Mutating an antibody Fv against a HicB family antitoxin

A surface that mixes carboxylates with exposed hydrophobic side chains poses a chemical problem: a binder has to cover the nonpolar patches while compensating the charges it takes out of water. The target here, a bacterial HicB family antitoxin from a type II toxin-antitoxin system, presents such a surface. All structures, and every gain, loss or lack of change described, are computed rather than measured.

Target sequence: MRYKYTAKYTKIPSGYMGQIIEWQEVITEGKSLRECRFLLEDALNEMILAYQQQGKTIPLNDEDIIETLSIEVA

Starting Fv: VH: DVQLVESGGGLVQPGGSRKLSCAASGFTSSIRHMHWVRQAPEMGLEWVAYISYDGSDKYYGDTVKGRFTISRDNPKNTLFLQMTSLRSEDTAMYYCARNYSVSGGRFGGMAYWGQGTSVTVSS VL: NIMLTQSPSSLAVSAGERVTMSCKSTQSLFHKYFNLNLLAWYQQKPGQSPKLLIYWASFQASGVPDRFTGSGSGTDFTLTINSVQPEDLAVYYCHQSYDLHTFGGGTKLEIK

In silico complex, binder last:
């Protein structure tokens, strides 16, 4: 089963901090954005598996749509 | 199911050396930051060392810095603590621990703990 | 070096009572980029390994009963057990991860 989550990345002195907006317990840091993204996905996968094993309700984003618009100006 | 199993403890003389192992199973340890934490008899918990998921960062508590080395073998899902110049105050139960499912590095709680391996430093 | 002072060092209560215990840090544990207080609580029952109860001051770890709650910020933190059960007999440790790692000295909880 696949769910959509929203990741927020913030530049910090040690690199980047990443957090899942819908599930604020899922947070990580990395030395680069690529590393931070990798570690955040790993944390998210492990939290999903842990909650499934315990029968806990997994937080979902079913209501919100967040979109980044890319606009080119002449 | 995450499982951590320490081994390699025992009796050792002051000034001696000992290498502890921690075997991880369940989830791969190659993705997770790891710690050693010790507890002297009848005492509280003391953080000993940290290693990042890829081994690129290592940090040590002041009481062991320069004497202990943390390392990992990710293909074998094994964490190590090499101890040298052992002292009587190093006598403790040694636990390996893994951060809770957030890989926020050293900032998360330690959610998974082994049963510990005992090291006794005595002449 | 961040030091954590737990109080009381021990206490004894009857089952069903509400218990609070304190952890005080020599400096703030608030991480401005994470917007979180980097403090955790552990339970260690006799003869057992520690078990994570609370992380980031107030987030309950998976599988922990609802009667355990954490609160506080900055330098002052509290673990609360709303209705103590006989199986809660343990030593409770706080742990900071703001600058390396430090554990408090523990609070021993006994059930009458």
């Amino acid at each position: 089963m696949r769910y959509k989550y929203t990741a927020k990345y913030t530049k910090i002195p040690s690199g980047y901090m990443g957090q899942i907006i819908e599930w604020q317990e899922v947070i990580t840091e990395g030395k680069s954005l690529r590393e931070c993204r990798f570690l955040l996905e790993d944390a998210l996968n492990e939290m999903i598996l842990a909650y499934q094993q315990q029968g806990k309700t997994i937080p979902l984003n079913d209501e919100d749509i967040i979109e980044t618009l890319s606009i080119e100006v002449a | 199911d995450v499982q951590l199993v320490e081994s390699g403890g025992g009796l050792v003389q002051p000034g001696g050396s000992r290498k502890l192992s921690c075997a991880a199973s369940g989830f791969t340890s190659s993705i997770r930051h790891m710690h050693w934490v010790r507890q002297a008899p009848e005492m509280g918990l003391e953080w000993v060392a940290y290693i990042s998921y890829d081994g690129s960062d290592k940090y040590y508590g002041d009481t062991v810095k320069g004497r202990f080395t943390i390392s990992r073998d990710n293909p074998k899902n094994t964490l190590f603590l090499q101890m040298t110049s052992l002292r009587s105050e190093d006598t403790a139960m040694y636990y390996c621990a893994r951060n809770y499912s957030v890989s926020g590095g050293r900032f998360g709680g330690m959610a998974y703990w082994g049963q510990g391996t005992s090291v006794t430093v005595s002449s | 070096n961040i030091m954590l002072t737990q109080s009381p060092s021990s206490l004894a209560v009857s089952a069903g009572e509400r218990v609070t215990m304190s952890c005080k840090s020599t400096q703030s544990l608030f991480h401005k980029y994470f917007n979180l207080n980097l403090l955790a609580w552990y339970q260690q029952k006799p003869g057992q390994s520690p078990k994570l109860l609370i992380y980031w001051a107030s987030f309950q770890a998976s599988g922990v009963p609802d009667r355990f709650t954490g609160s506080g910020s900055g330098t002052d933190f509290t673990l609360t057990i709303n209705s103590v059960q006989p199986e809660d007999l343990a030593v409770y440790y706080c742990h900071q991860s703001y600058d390396l790692h430090t554990f408090g000295g523990g609070t021993k909880l006994e059930i009458k």

HC and LC mark the binder's heavy and light chains, each numbered sequentially rather than by an antibody scheme. In the starting model, HC Arg32, Arg98 and Arg106 form salt bridges with target acids, while LC aromatics lie against target loops and strands. Each variant is made from, and compared with, the current lead, initially this Fv.

The predicted effect of HC S56R + Y112F on binding is neutral. In CDR-H2, HC Ser56 gives up a hydrogen bond to target Lys31 and the arginine pairs with target Glu35, plausibly an even trade. HC Phe112 only grazes target Glu46. Neither mutation is kept.

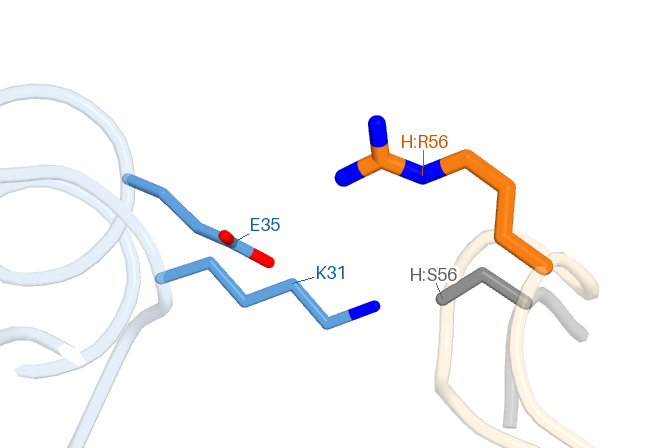
HC S56R near target Lys31 and Glu35, with the old side chain gray, the new one orange and target residues blue. In every panel, a dashed line is a polar contact in that particular model; the text goes by what most predictions agree on, which may be fewer bonds.

When HC S56F + S101K + S103Y is introduced, the complex is predicted to be weaker. HC Phe56 cannot hydrogen bond to target Lys31. In CDR-H3, HC Lys101 lies against target Met47, and HC Tyr103 stays as marginal as the serine. The lost bond or a charge beside methionine could be costly, but the causes are not separated.

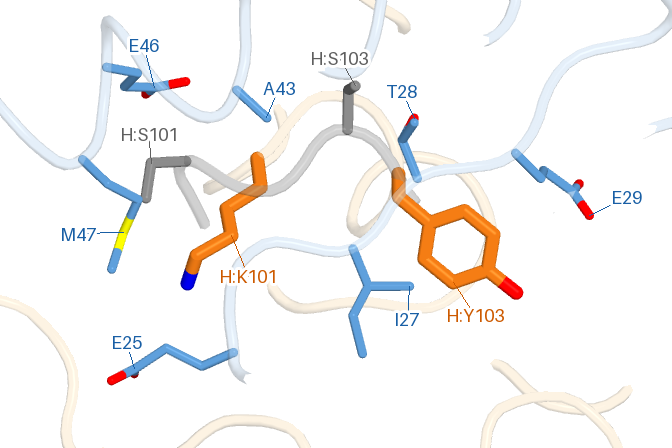
HC S103Y and S101K, with target Ile27, Thr28, Glu46 and Met47.

For this binder, LC Y33F is computed to be binding-neutral. Either ring at this CDR-L1 position rests on target loop residues Ile12 and Pro13, suggesting that the hydroxyl adds little. The lead is unchanged.

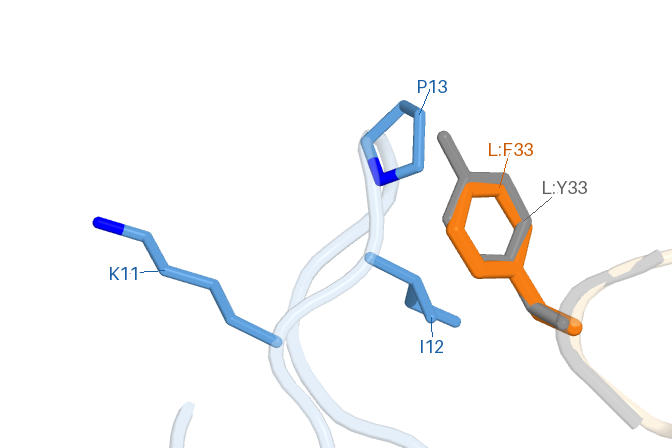
LC Y33F beside target Lys11, Ile12 and Pro13.

Introduced into this binder, HC F27Y + Y100F with LC L36S is a neutral change for predicted binding. HC Phe100 sits more firmly against target Met47, HC Tyr27 brushes target Leu49, and LC Ser36 loses a faint contact with target Ile27. CDR-H3 gains hydrogen bonds to target Glu25, Ile27 and Glu29, but HC Phe107 leaves Glu29. The set is dropped.

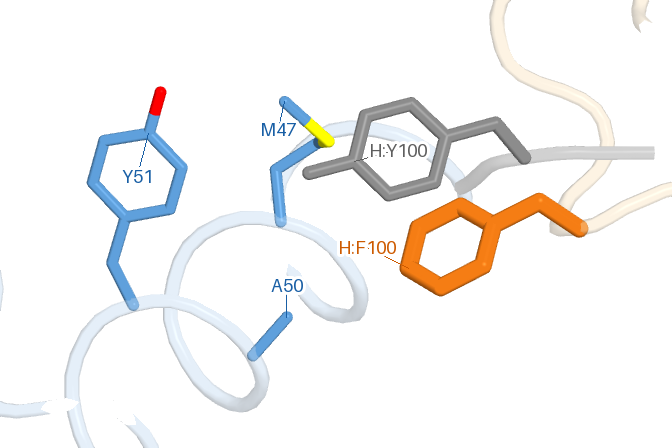
HC Y100F near target Met47, Ala50 and Tyr51.

The next variant, HC V102T + G104L + A111G, is expected to bind as tightly as the current lead. Where valine made only glancing contacts, HC Thr102 hydrogen bonds to target Asp42 and Glu46 and meets Ala43. HC Leu104 keeps the backbone bond to target Ile27 and adds side-chain contact there and at Thr28, while HC Gly111 stays off the target. The added contacts bring no evident gain, and the lead stands.

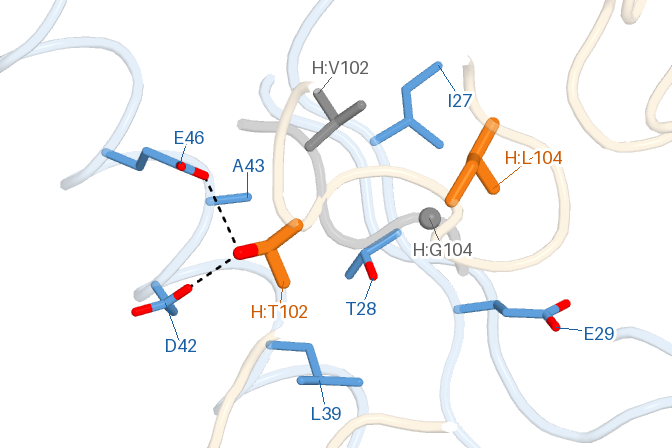
HC V102T and G104L, with target Ile27, Thr28, Asp42, Ala43 and Glu46.

The computed effect of HC R32K + S56G on binding is neutral. In CDR-H1, lysine reproduces arginine's salt bridges to target Asp42 and Glu46, so either cation seems to serve. HC Gly56 forfeits the bond to target Lys31, which therefore looks dispensable. Neither mutation is retained.

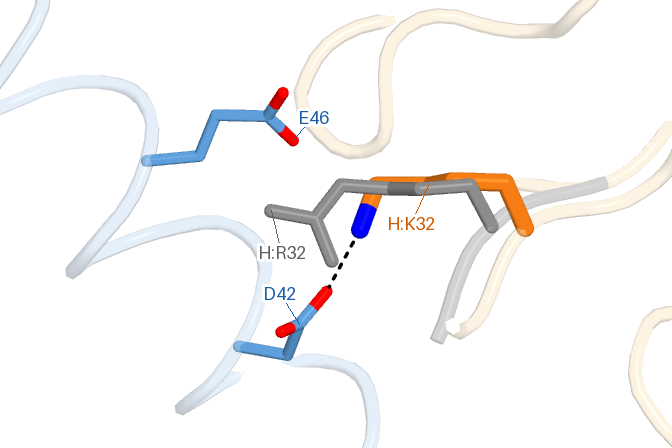
HC R32K facing target Asp42 and Glu46.

When HC R32K + A111G and LC S62V are introduced, the modelled complex is tighter. In CDR-L2, LC Ser62 offered a hydrogen bond to target Gln54, whereas valine nestles among target Met47, Ala50, Tyr51 and Gln54. HC Lys32 keeps its salt bridges, HC Gly111 makes no lasting contact, and HC Thr28 now meets target Leu49. Covering a largely nonpolar helical patch is a plausible explanation, although the valine is not tested alone. This variant becomes the current lead.

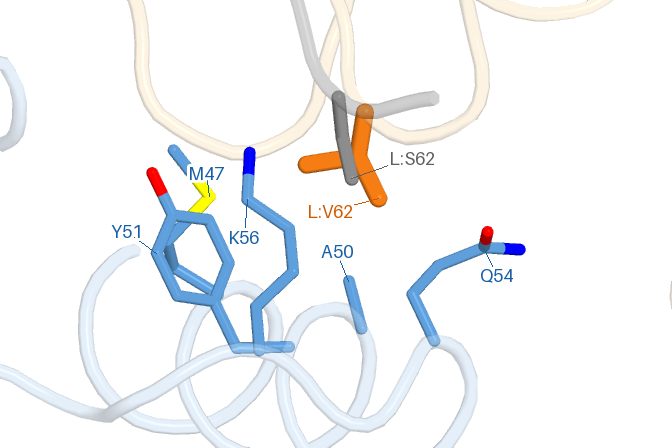
LC S62V with target Met47, Ala50, Tyr51 and Gln54.

For this binder, HC Y53N is predicted to hinder binding. The CDR-H2 tyrosine hydrogen bonds to target Glu35 and lies across Glu35, Phe38 and Leu39. Asparagine hardly reaches Leu39, and HC Val102 also loses contact with target Val26. The small amide is probably too short to replace the ring on this helix, so tyrosine stays.

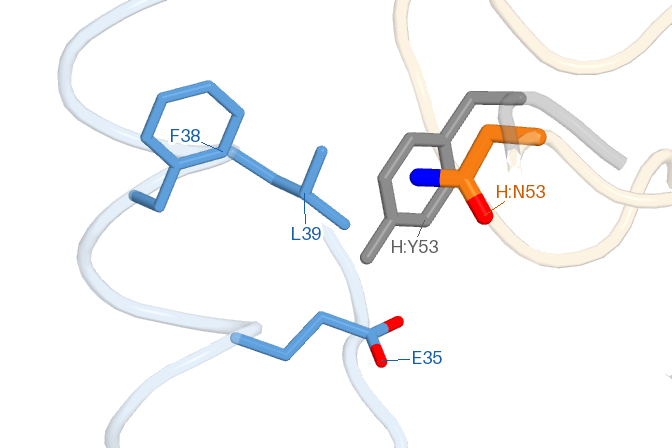
HC Y53N opposite target Glu35, Phe38 and Leu39.

Introduced at the same position, HC Y53H is a neutral change for modelled binding. Histidine loses target Phe38 but preserves the Glu35 hydrogen bond and the contact with Glu35 and Leu39. Set beside asparagine, this suggests that the site suits a ring able to donate a hydrogen bond. The lead is unchanged.

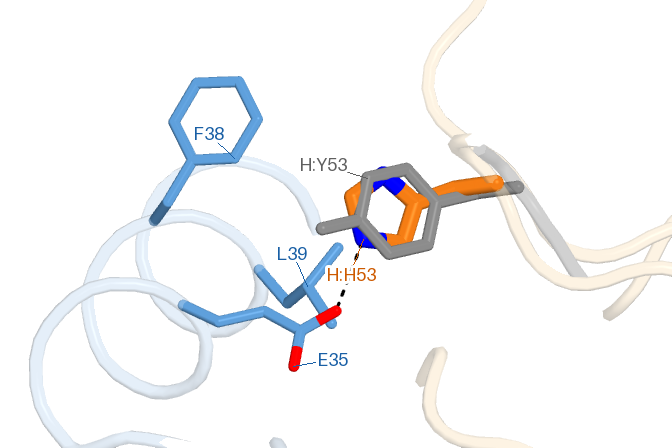
HC Y53H opposite target Glu35, Phe38 and Leu39.

With HC Y100N and LC Y33W, the binder is predicted to be as tight as the current lead. HC Asn100 gives up a faint contact with target Met47, and LC Trp33 covers target Ile12 and Pro13 as tyrosine did. The larger ring finds no new partner, and neither mutation is kept.

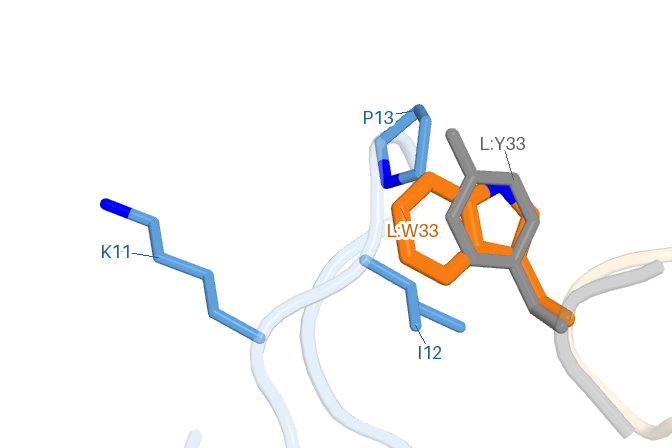
LC Y33W beside target Lys11, Ile12 and Pro13.

The predicted effect of HC Y53N + S101Y + R106E on binding is strongly negative. HC Asn53 again loses the ring's hold on the helix, and HC Glu106 replaces a salt bridge to target Glu29 with a like charge. HC Tyr101 extends from target Glu46 onto Met47 and Ala50 without rescuing the variant. The loss exceeds that of Y53N alone, plausibly through the charge reversal, though the bulky tyrosine may contribute.

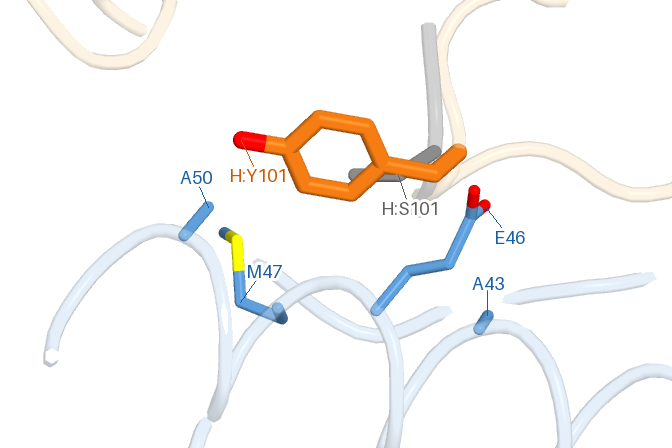
HC S101Y with target Ala43, Glu46, Met47 and Ala50.

When HC R106G and LC F59W are introduced, the computed complex is weaker. Glycine abolishes the salt bridge to target Glu29, while LC Trp59 keeps the contact with target Glu25 and adds Gln24. The missing ion pair is the more obvious suspect, but the mutations are not tested separately.

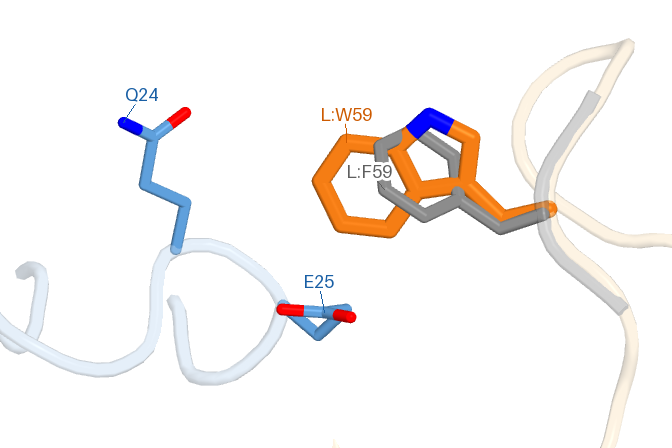
LC F59W against target Gln24 and Glu25.

For this binder, HC S29Y with LC V62K is expected to hinder binding. HC Ser29 hydrogen bonds to target Asp42 in the lead, and tyrosine finds no stable partner. LC Lys62 retains only target Ala50 from the patch that valine covered. Both losses may matter, as may the contacts with target Leu49, Glu46 and Ile27 that lapse elsewhere.

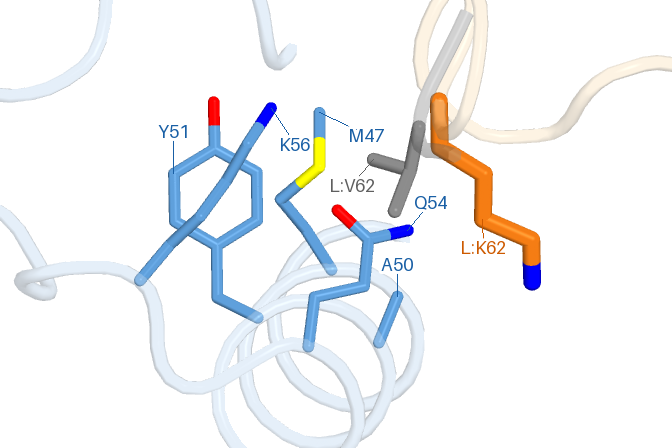
LC V62K with target Met47, Ala50, Tyr51 and Gln54.

Introduced into the same lead, HC S29E + D54K with LC F59M is a setback for predicted binding. HC Glu29 loses the bond to target Asp42, which may repel it. HC Lys54 removes an acid from beside target Glu35 but forms no salt bridge, and LC Met59 touches target Glu25 as phenylalanine did. Any electrostatic relief appears to be outweighed.

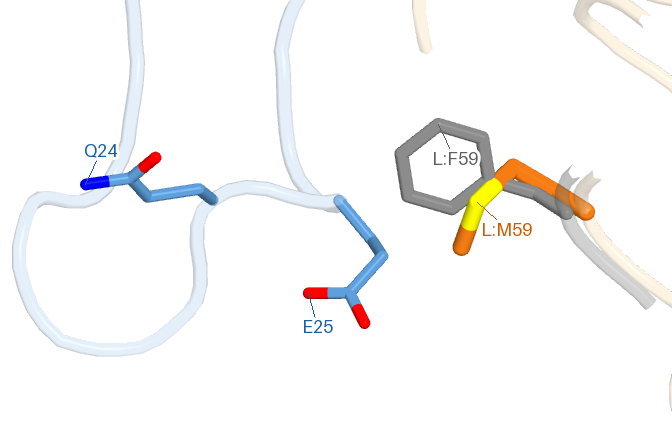
LC F59M against target Gln24 and Glu25.

The next mutation is HC S101P, and the result is a tighter predicted binder than the current lead. Serine contacts target Glu46, whereas proline spans Glu46 and Met47. Its compact nonpolar ring suits methionine and may also stiffen CDR-H3. Lysine and tyrosine reached Met47 too, in combinations that fared worse, so that contact may be only part of the reason. Proline is carried forward.

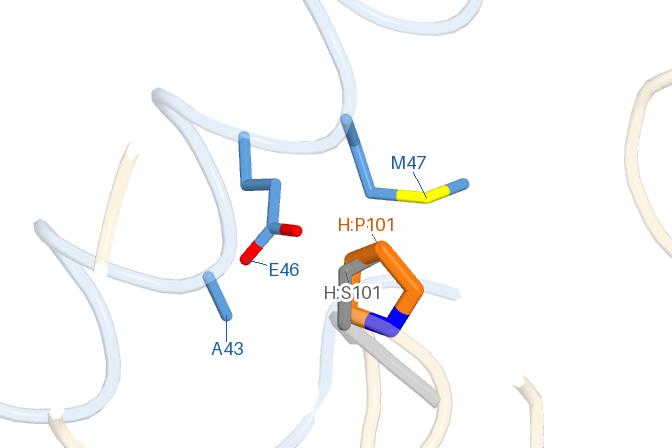
HC S101P near target Ala43, Glu46 and Met47.

The computed effect of HC V102T with LC Y33D on binding is positive. HC Val102 lay against target Glu25, Val26 and Met47. The similarly shaped threonine keeps Met47 and hydrogen bonds to the backbone of Glu25 and Ile27. LC Asp33 holds target Ile12 but releases Pro13. Satisfying backbone polar groups may explain the gain, but neither mutation is isolated, and threonine took different partners in an earlier, neutral variant. Both mutations join the lead.

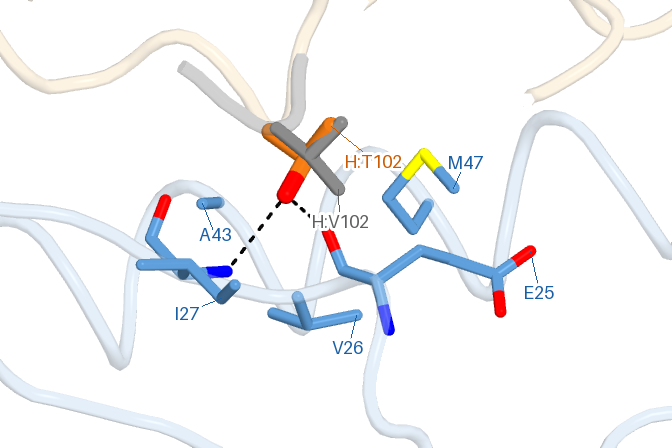
HC V102T among target Glu25, Val26, Ile27 and Met47.

When HC R98S + F107Y and LC Y55L are introduced, the complex is predicted to be weaker. HC Ser98 cannot maintain the salt bridge to target Glu46, while HC Tyr107 meets target Glu29 as before. In the framework, LC Leu55 loses light contacts with target Glu25 and Met47, and HC Thr102 also drops its bond to target Ile27. Reduced charge compensation at Glu46 is one plausible cause.

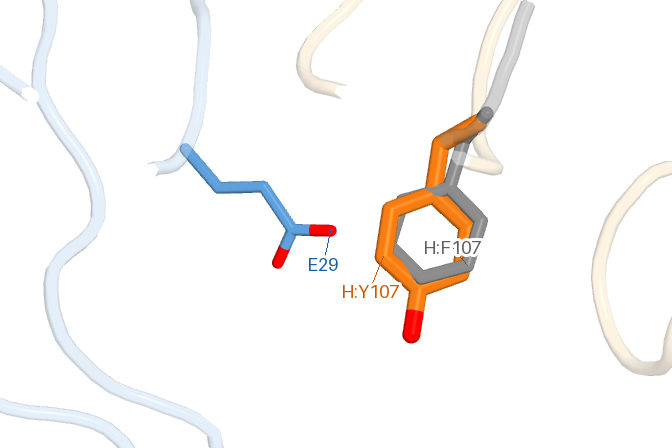
HC F107Y beside target Glu29.

For this binder, HC Y53N + R106H hinders modelled binding. Asparagine once more loses target Glu35 and most of its contact with Leu39. HC His106 hydrogen bonds to target Glu29 but lacks arginine's salt bridge. Since Y53N is unfavorable alone, histidine's share is uncertain.

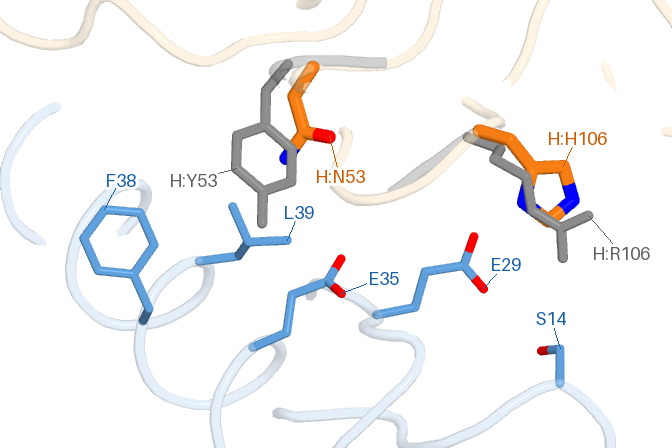
HC Y53N and R106H, with target Glu29, Glu35, Phe38 and Leu39.

The best design overall carries HC R32K + S101P + V102T + A111G and LC Y33D + S62V. It is predicted to bind far better than the starting Fv, and its interface is modelled with confidence.

Final Fv: VH: DVQLVESGGGLVQPGGSRKLSCAASGFTSSIKHMHWVRQAPEMGLEWVAYISYDGSDKYYGDTVKGRFTISRDNPKNTLFLQMTSLRSEDTAMYYCARNYPTSGGRFGGMGYWGQGTSVTVSS VL: NIMLTQSPSSLAVSAGERVTMSCKSTQSLFHKDFNLNLLAWYQQKPGQSPKLLIYWASFQAVGVPDRFTGSGSGTDFTLTINSVQPEDLAVYYCHQSYDLHTFGGGTKLEIK

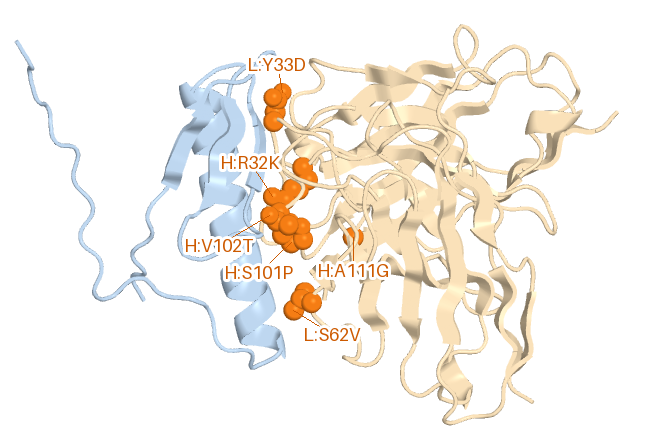
The whole final complex, with the target pale blue, the binder pale orange and side chains that differ from the start as orange spheres.

The predictions favor cations opposite the target's acids: lysine or arginine at HC 32 for Asp42 and Glu46, HC Arg98 for Glu46, and HC Arg106 for Glu29. Along the target helix, they favor a hydrogen-bonding ring, tyrosine or histidine, at HC 53 against Glu35 and Leu39, and proline at HC 101 against Glu46 and Met47. These last two preferences rest on single mutations and are the clearest.

Like the cations, the other preferences come from combined mutations: valine at LC 62 on the target's Ala50 and Tyr51 patch, threonine at HC 102 beside the target backbone, and serine at HC 29 for target Asp42. LC Phe34 and Trp56 cover target Ile27 in the model but are never varied, while LC 33 accepts several aromatics and aspartate.

The predictions disfavor shortening HC 53 to asparagine, along with combinations that remove the cation at HC 98, remove or reverse it at HC 106, put a bulky or acidic residue at HC 29, or place lysine at LC 62. Extra contacts alone are a poor guide, since several variants add them with no predicted gain.